User: The target is a plasmid stabilization system protein of the RelE/ParE family, from Bacillota.

Target sequence: MISYEIIITPRAAADFTELHDYIAGVLCSPETAFAYINALQTELNTLSQMPERIRPIESEPWHSKSIRRILIKNFYAYYLISKDDCCVYVVSIIYSKRDQLKQLETIKSTLPK

Starting nanobody: EVQLVESGGGLVQPGGSLRLSCAASGFTFSILAMYWVRQAPGKGLEWVATISYDGSNKYYVDSVKGRFTISRDNAKKSLYLQMNSLRAEDTAVYYCARGKSINPGPAYRRGKFDYRGQGTLVTVSS

Predicted starting complex, target first:
């Protein structure tokens, strides 16, 4: 069985930092923020196995770029698969109640062709 | 701003021990694998050890297996390298490095990283 590396892109790393800082500030609890982030990461690590089980987003330009998403807790983790590298690139983490298309447009130019 | 600050280096006799620390700031430490790498005088950068985001997987270059232990404390945003039974060949500047992967497999085990600190010098000499 092929196992994929889960790569956090610079944009996704920034998204995690924003999320951590928001949770720590709102709940005044760094421990709660760490626990929440760890839970998200544990779920992201499941993409190491059969990441193709989630179909690409149907709308363009995301479909032709093979961008997929998975719902983890209250966030969509957007990712793409590079079979040549055996890598899953997590390109963004977006709160599920935000305007997904608007948020995705901010990263469109950083995505592969 | 991503910062990685190593400490704990020094002069030690062969057979001695040192514990290196790395303080991370400017990013969510707990989401990424971390590395120790080293550079001996006049040599290229050598991978030493890797630890997954949660500490569940640890990997070492063969020359340090059984002597070095990598560890992390995600709550304190700190990475550690316990070095025992030090040898002259361990003399190097040791760098803490941030990985790109959360749990590196074989292709990423040996130092796919995007940031490193300024390093801490370890000298093993009688």
């Amino acid at each position: 069985m092929i196992s994929y590396e889960i790569i956090i892109t610079p944009r996704a790393a920034a998204d995690f930092t924003e999320l951590h800082d928001y949770i720590a500030g709102v709940l005044c609890s760094p421990e709660t923020a760490f626990a929440y982030i760890n839970a998200l990461q544990t779920e992201l690590n499941t993409l190491s196995q059969m990441p193709e089980r989630i179909r690409p987003i149907e709308s363009e330009p995301w479909h032709s770029k093979s961008i997929r998403r998975i719902l983890i807790k209250n966030f969509y983790a957007y990712y793409l698969i590079s079979k040549d590298d055996c890598c899953v690139y997590v390109v963004s983490i977006i709160y599920s109640k935000r305007d997904q298309l608007k948020q995705l447009e901010t990263i469109k130019s950083t995505l592969p062709k | 701003e991503v910062q990685l600050v190593e400490s704990g280096g020094g002069l030690v006799q062969p057979g001695g021990s040192l514990r290196l620390s790395c303080a991370a700031s400017g990013f969510t430490f707990s989401i990424l694998a971390m590395y120790w790498v080293r550079q001996a005088p006049g040599k290229g950068l050598e991978w030493v050890a890797t630890i997954s985001y949660d500490g569940s997987n640890k990997y070492y270059v063969d020359s340090v297996k059984g002597r070095f232990t990598i560890s992390r404390d995600n709550a304190k945003k700190s990475l550690y390298l316990q070095m025992n039974s030090l040898r002259a060949e361990d003399t190097a500047v040791y760098y803490c490095a941030r990985g790109k992967s959360i749990n590196p497999g074989p292709a990423y085990r040996r130092g796919k990283f995007d940031y490193r600190g300024q390093g801490t010098l370890v000298t093993v000499s009688s």

Which site matters here?

Advisor: The target site combines a strand, Glu5 to Ile8, with helical residues Ala13, Phe16, Thr17, His20, Ile37, Gln41, Leu44 and Asn45. Numbering is sequential along each chain, with no antibody scheme. All structures and binding outcomes here come from computation, not experiment.

User: The starting nanobody is our working design, and it has no reliable pose from which to read contacts. What are I102Y and P106H, both in its CDR3 loop, likely to do to binding?

Advisor: Likely diminish it. This candidate cannot be placed reliably either, so contacts offer no explanation.

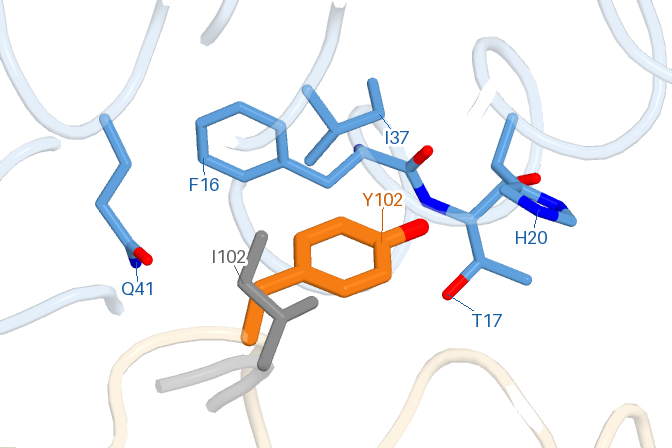
I102Y near target Phe16, His20 and Gln41, with the old binder laid onto the new pose, the old side chain gray, the new one orange and target residues blue. These views use one predicted model apiece and draw its polar contacts as dashes; some don't hold up in repeat predictions, and the text doesn't count them.

User: Binder Leu32, in CDR1, likewise has no assignable contacts. Is binding lost with L32R?

Advisor: Yes, predicted binding declines. The pose remains uncertain, leaving the cause unclear, and the working design keeps leucine.

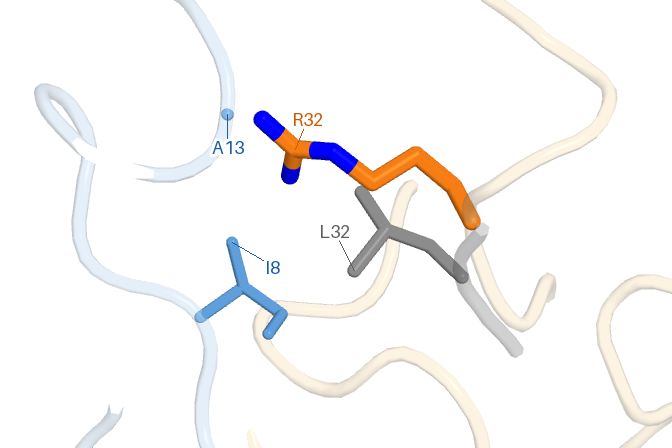
L32R beside target Ile8 and Ala13.

User: Back in CDR3, Ile102 has no known partners. Would you expect I102M to loosen the binder's hold?

Advisor: No, the predicted hold tightens greatly, and this candidate becomes the working design. A well-defined pose appears, with Met102 making a backbone-to-backbone hydrogen bond to target Ile6 and nestling among Ile6, Ile8, Gln41 and Leu44. Flexible, unbranched methionine probably fits between strand and helix better than isoleucine, which branches next to the backbone.

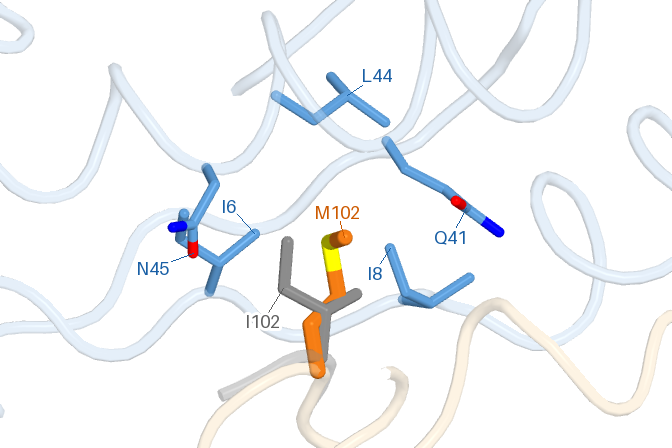
I102M among target Ile6, Ile8, Gln41 and Leu44.

User: The backbone of Gly105 in CDR3 hydrogen-bonds to target Glu5. Is the G105P candidate a weaker or stronger partner?

Advisor: Apparently neither, by prediction, so glycine stays. Proline rests against target Glu5 instead of hydrogen-bonding. Binder Lys112 gains a salt bridge to that glutamate, while binder Ser30 and Ile31 lose contacts with target Gln41. The gains and losses may cancel.

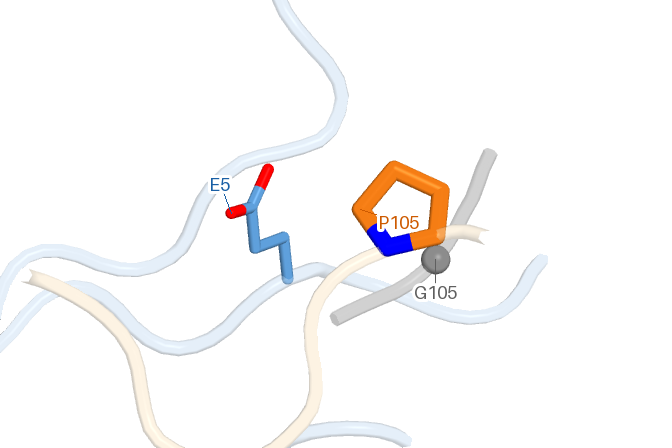
G105P beside target Glu5.

User: Binder Met102 lies against target Ile6, Ile8, Gln41 and Leu44. Does M102V leave affinity intact?

Advisor: No, predicted affinity drops sharply, and no dependable pose remains. Valine is short and branched, so it probably cannot fill the space methionine reaches.

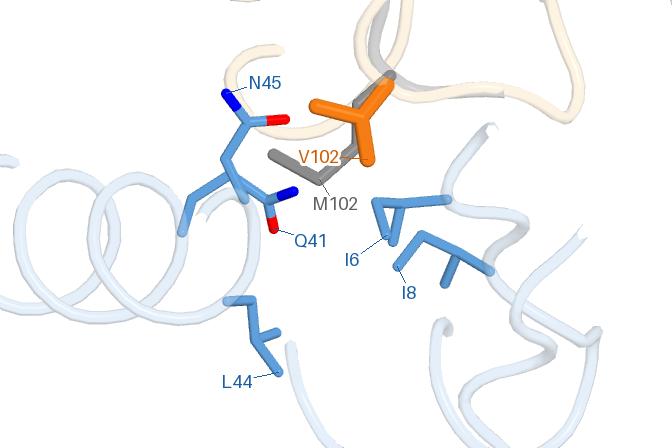
M102V among target Ile6, Ile8, Gln41 and Leu44.

User: In CDR3, Lys100 pairs backbones with target Ile8, while Ser101 hydrogen-bonds to target Glu5 and the Ile6 backbone. What are K100L and S101I likely to do?

Advisor: Likely diminish binding, so neither is kept. Leu100 preserves the backbone bond, but Ile101 trades serine's hydrogen bonds for contact with target Ile7, which binder Tyr108 stops touching. Losing the hydroxyl may be the cost, though the substitutions are not separated.

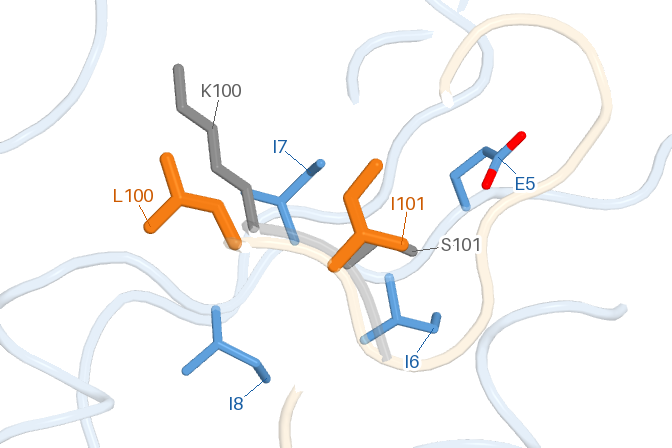
K100L and S101I along target Glu5 to Ile8.

User: In CDR1, Thr28 hydrogen-bonds with target Thr17, and Leu32 touches target Ile8. Is binding lost with T28V and L32F?

Advisor: No, a gain is predicted, and both enter the working design. Val28 settles against target Phe16, His20 and Ile37, Phe32 still meets target Ile8, and binder Ser101 picks up target Ile7. Better coverage of nonpolar surface plausibly outweighs the lost hydrogen bonds, but neither substitution can take sole credit.

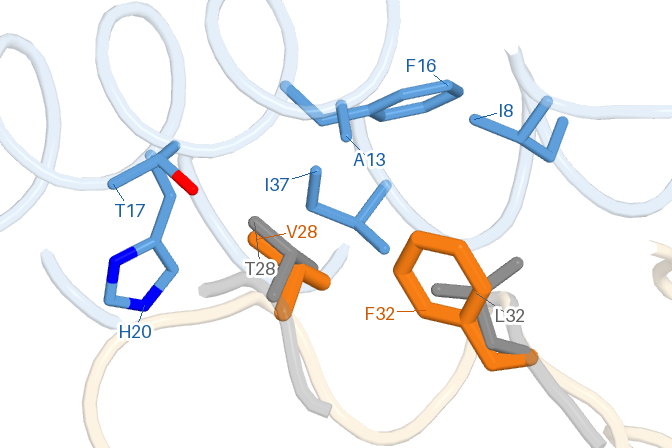
T28V and L32F with target Ile8, Phe16, Thr17, His20 and Ile37.

User: Binder Met102 still contacts target Ile6, Ile8, Gln41 and Leu44. Would you expect M102I to loosen the hold now?

Advisor: Yes, the modelled hold loosens greatly. Ile102 retains the backbone bond and most neighbors, but touches target Asn45 in place of Leu44. Other contacts shift, with binder Val28 losing target Phe16. As with valine, early branching seems a poor fit, so methionine stays.

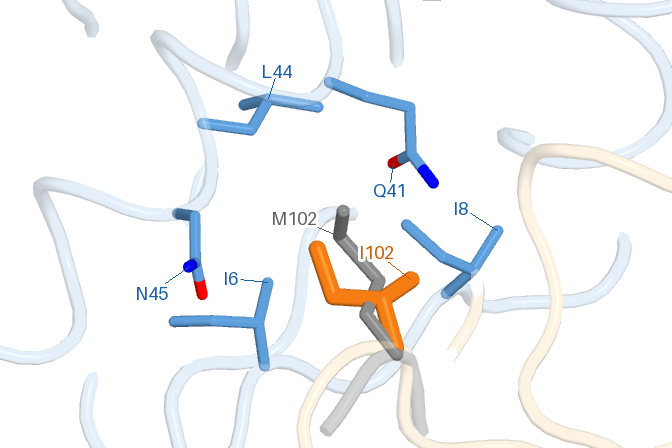
M102I among target Ile6, Ile8, Gln41, Leu44 and Asn45.

User: Binder Ser101 hydrogen-bonds to target Glu5 and touches Ile7, while binder Asn103 only grazes target Glu5 and Asn45. Do S101D and N103Y make a weaker or stronger partner?

Advisor: Much weaker, it appears from the prediction, with no trustworthy pose. Aspartate may repel target Glu5, although the bulky tyrosine could also contribute.

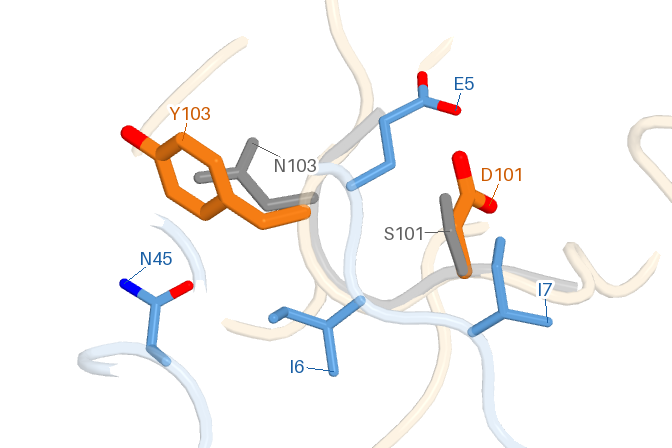
S101D and N103Y near target Glu5, Ile7 and Asn45.

User: In CDR1, Val28 meets target Phe16, His20 and Ile37, and Ser30 hydrogen-bonds to target Gln41. Do V28A and S30R leave affinity intact?

Advisor: No, computed affinity falls steeply. Arg30 lies along target Phe34, Ile37 and Gln41 and hydrogen-bonds to Asn38 and Gln41, but Ala28 reaches only target Phe16. The small alanine may leave that patch poorly covered, or confining arginine may cost more than its contacts return.

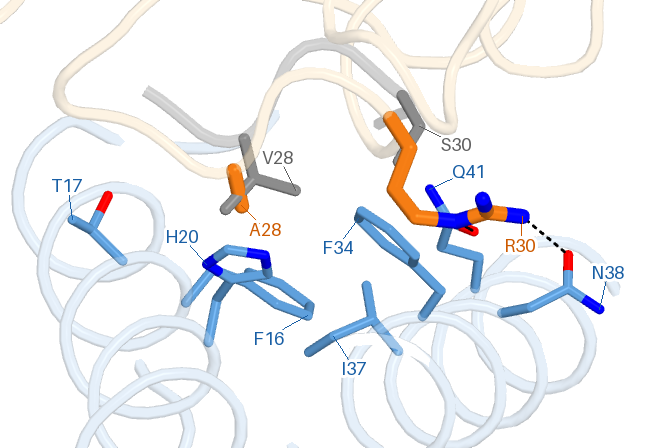
V28A and S30R with target Phe16, His20, Phe34, Ile37, Asn38 and Gln41.

User: Tyr53 in CDR2 leans on target Gln41 and Asn45, and binder Lys100 pairs with target Ile8. What are Y53P and K100G likely to do to binding?

Advisor: Likely nothing, and the working design stands. Pro53 only brushes target Gln41, while Gly100 keeps the backbone bond. Both original side chains seem dispensable, though new contacts from binder Asn103 to target Tyr4 and Glu5 may compensate.

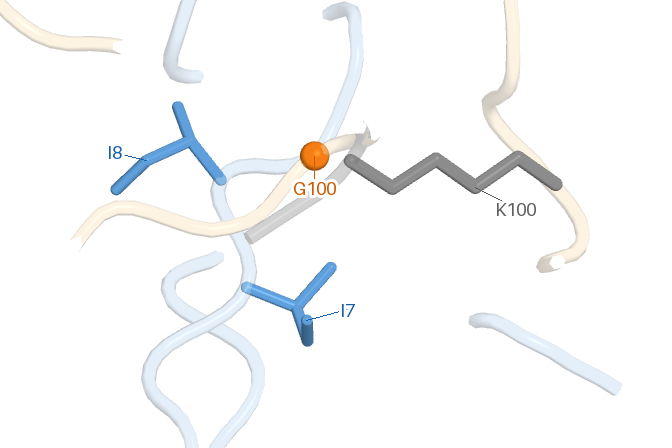
K100G beside target Ile7 and Ile8.

User: Ala107 in CDR3 has no consistent contact with the target. Is binding lost with A107S?

Advisor: No, it is predicted to be preserved. Serine makes no lasting contact either, which probably explains the indifference. The working design keeps alanine.

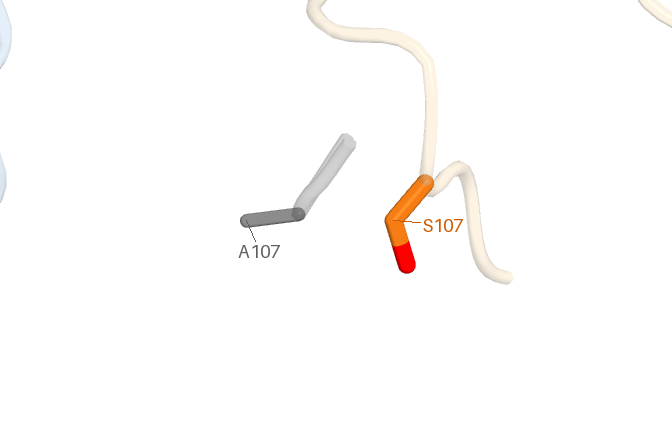
A107S, with the old binder laid onto the new pose and no target residue close enough to draw.

User: With binder Tyr53 still on target Gln41 and Asn45, and Lys100 paired with target Ile8, would you expect Y53H and K100W to loosen the hold?

Advisor: Yes, the predicted hold loosens greatly. His53 hydrogen-bonds to target Gln41 but misses Asn45, and Trp100 keeps the backbone bond while touching target Ile7. Binder Ser101 loses its contact with that isoleucine, and binder Ser30 its bond to target Gln41. The proline and glycine candidate tolerates those same losses, so contacts explain little, although tryptophan's bulk is a suspect.

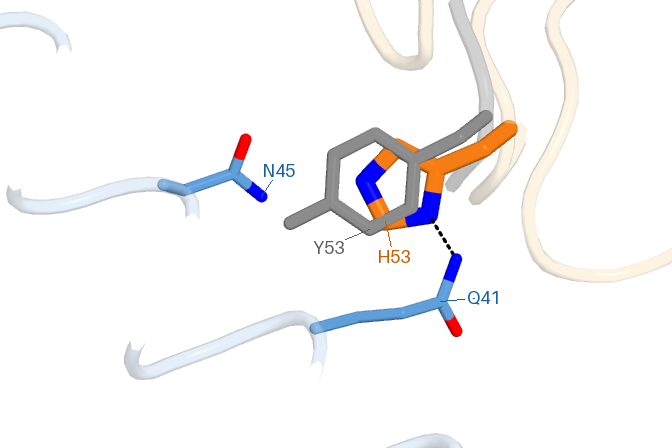
Y53H beside target Gln41 and Asn45.

User: Binder Val28 covers the target's Phe16 patch, and Met102 spans target Ile6, Ile8, Gln41 and Leu44. Is the candidate with V28T and M102I weaker or stronger?

Advisor: Far weaker, the prediction suggests, and it has no reliable pose. M102I alone is already very damaging in the models, so threonine's share is unclear.

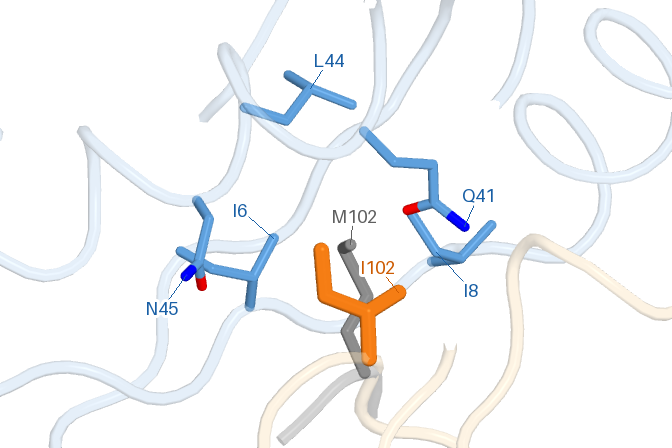
M102I with target Ile6, Ile8, Gln41 and Leu44.

User: Pro104 in CDR3 just skims target Glu5. Does P104T leave affinity intact?

Advisor: Yes, predicted affinity is intact. Thr104 has no persistent target contact, though binder Asn103 gains a hydrogen bond to the target's Ile6 backbone. The position seems peripheral, and proline stays.

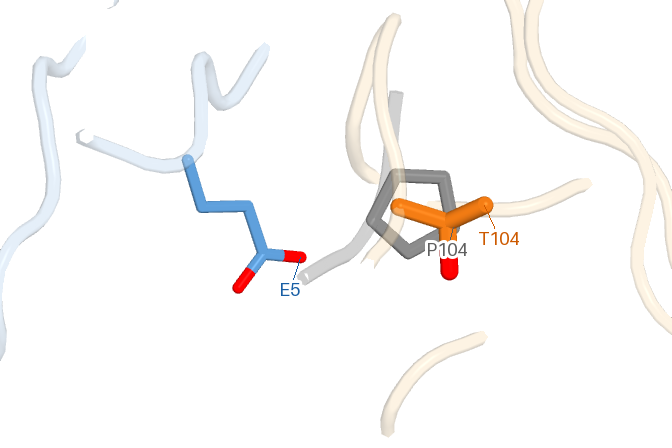
P104T near target Glu5.

User: Binder Val28 touches target Phe16, His20 and Ile37. What's V28I likely to do to binding?

Advisor: Likely nothing, so valine stays. Ile28 keeps target Phe16 and His20 and exchanges Ile37 for Thr17. Either branched nonpolar side chain apparently covers the patch adequately.

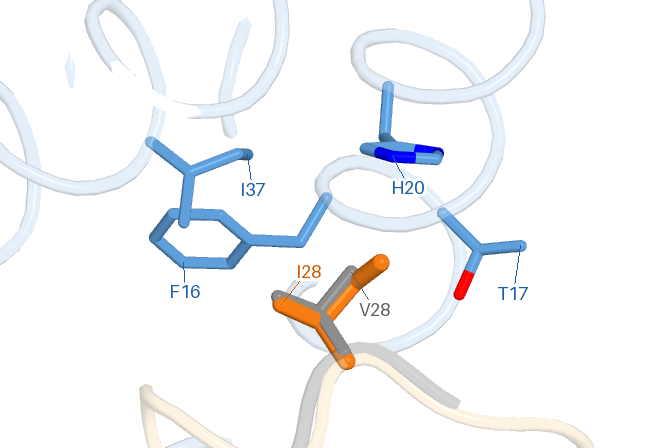
V28I among target Phe16, Thr17, His20 and Ile37.

User: Binder Gly105 bonds to target Glu5 through its backbone, while Ala107 has no regular partner. Is binding lost with G105P and A107S together?

Advisor: No, predicted binding improves, and both join the working design. Pro105 rests against target Glu5, and Ser107 still has no stable contact. Each is neutral alone, although the lone proline candidate lacks the CDR1 substitutions. Proline may stiffen the loop in a way that helps only in this context, but the contacts do not settle it.

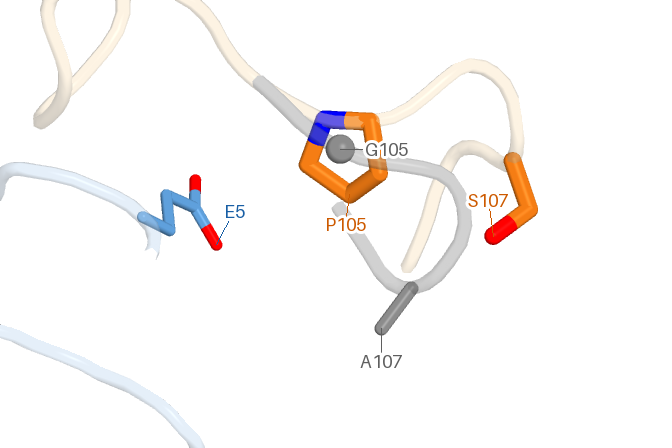
G105P and A107S with target Glu5.

User: Binder Lys100 pairs with target Ile8, and Ser101 hydrogen-bonds to target Glu5 while touching it and Ile7. Would you expect K100R and S101L to loosen the hold?

Advisor: Yes, the computed hold loosens greatly, and the pose becomes uncertain. Leucine cannot supply serine's hydrogen bond and may crowd the strand, though arginine's part cannot be excluded.

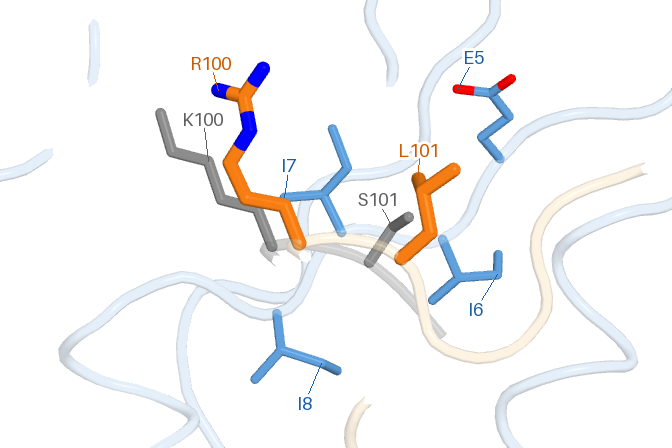
K100R and S101L along target Glu5 to Ile8.

User: With binder Ser101 still meeting target Glu5 and Ile7, does S101D alone make a weaker or stronger partner?

Advisor: Weaker, according to the prediction. Asp101 still touches target Ile7 but puts a negative charge beside Glu5, probably replacing a hydrogen bond with repulsion.

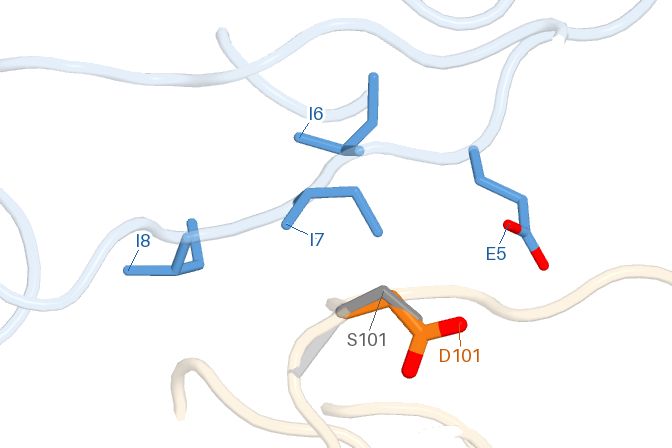
S101D along target Glu5 to Ile8.

User: Which candidate ranks highest overall?

Advisor: The working design carrying T28V, L32F, I102M, G105P and A107S. It has a confidently modelled interface and is predicted to bind far better than the start.

Its sequence: EVQLVESGGGLVQPGGSLRLSCAASGFVFSIFAMYWVRQAPGKGLEWVATISYDGSNKYYVDSVKGRFTISRDNAKKSLYLQMNSLRAEDTAVYYCARGKSMNPPPSYRRGKFDYRGQGTLVTVSS

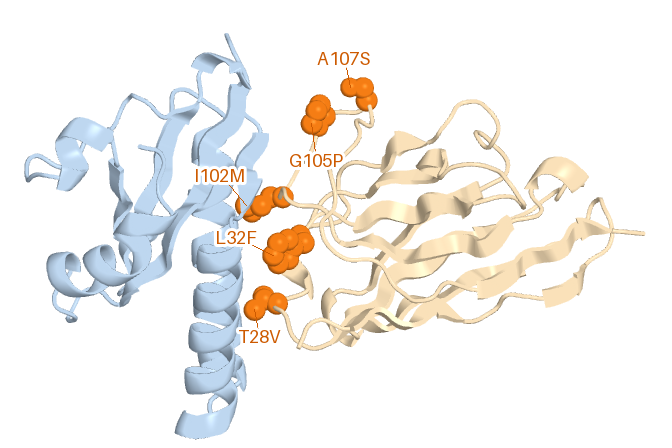
The whole final complex, with the target pale blue, the binder pale orange and side chains that differ from the start as orange spheres.

User: What does this target want from a binder?

Advisor: The predictions favor a CDR3 that pairs with the target strand, through backbone bonds from binder positions 100 and 102 to target Ile8 and Ile6. The clearest preference is a long, unbranched, nonpolar methionine at 102, reaching target Leu44. Around target Glu5, they favor a small hydrogen-bonding serine at 101, supported by a salt bridge from binder Lys112 and by Pro105 when accompanied by Ser107.

In CDR1, they favor valine or isoleucine at 28 against target Phe16 and His20, alongside Phe32 against target Ile8 and Ala13. Binder Ser30, Ile31 and Tyr53 surround target Gln41.

They disfavor valine or isoleucine at 102 and negative charge at 101. Larger nonpolar residues at 101, tryptophan at 100 and alanine at 28 also warrant caution, though each appears only in combination with another substitution.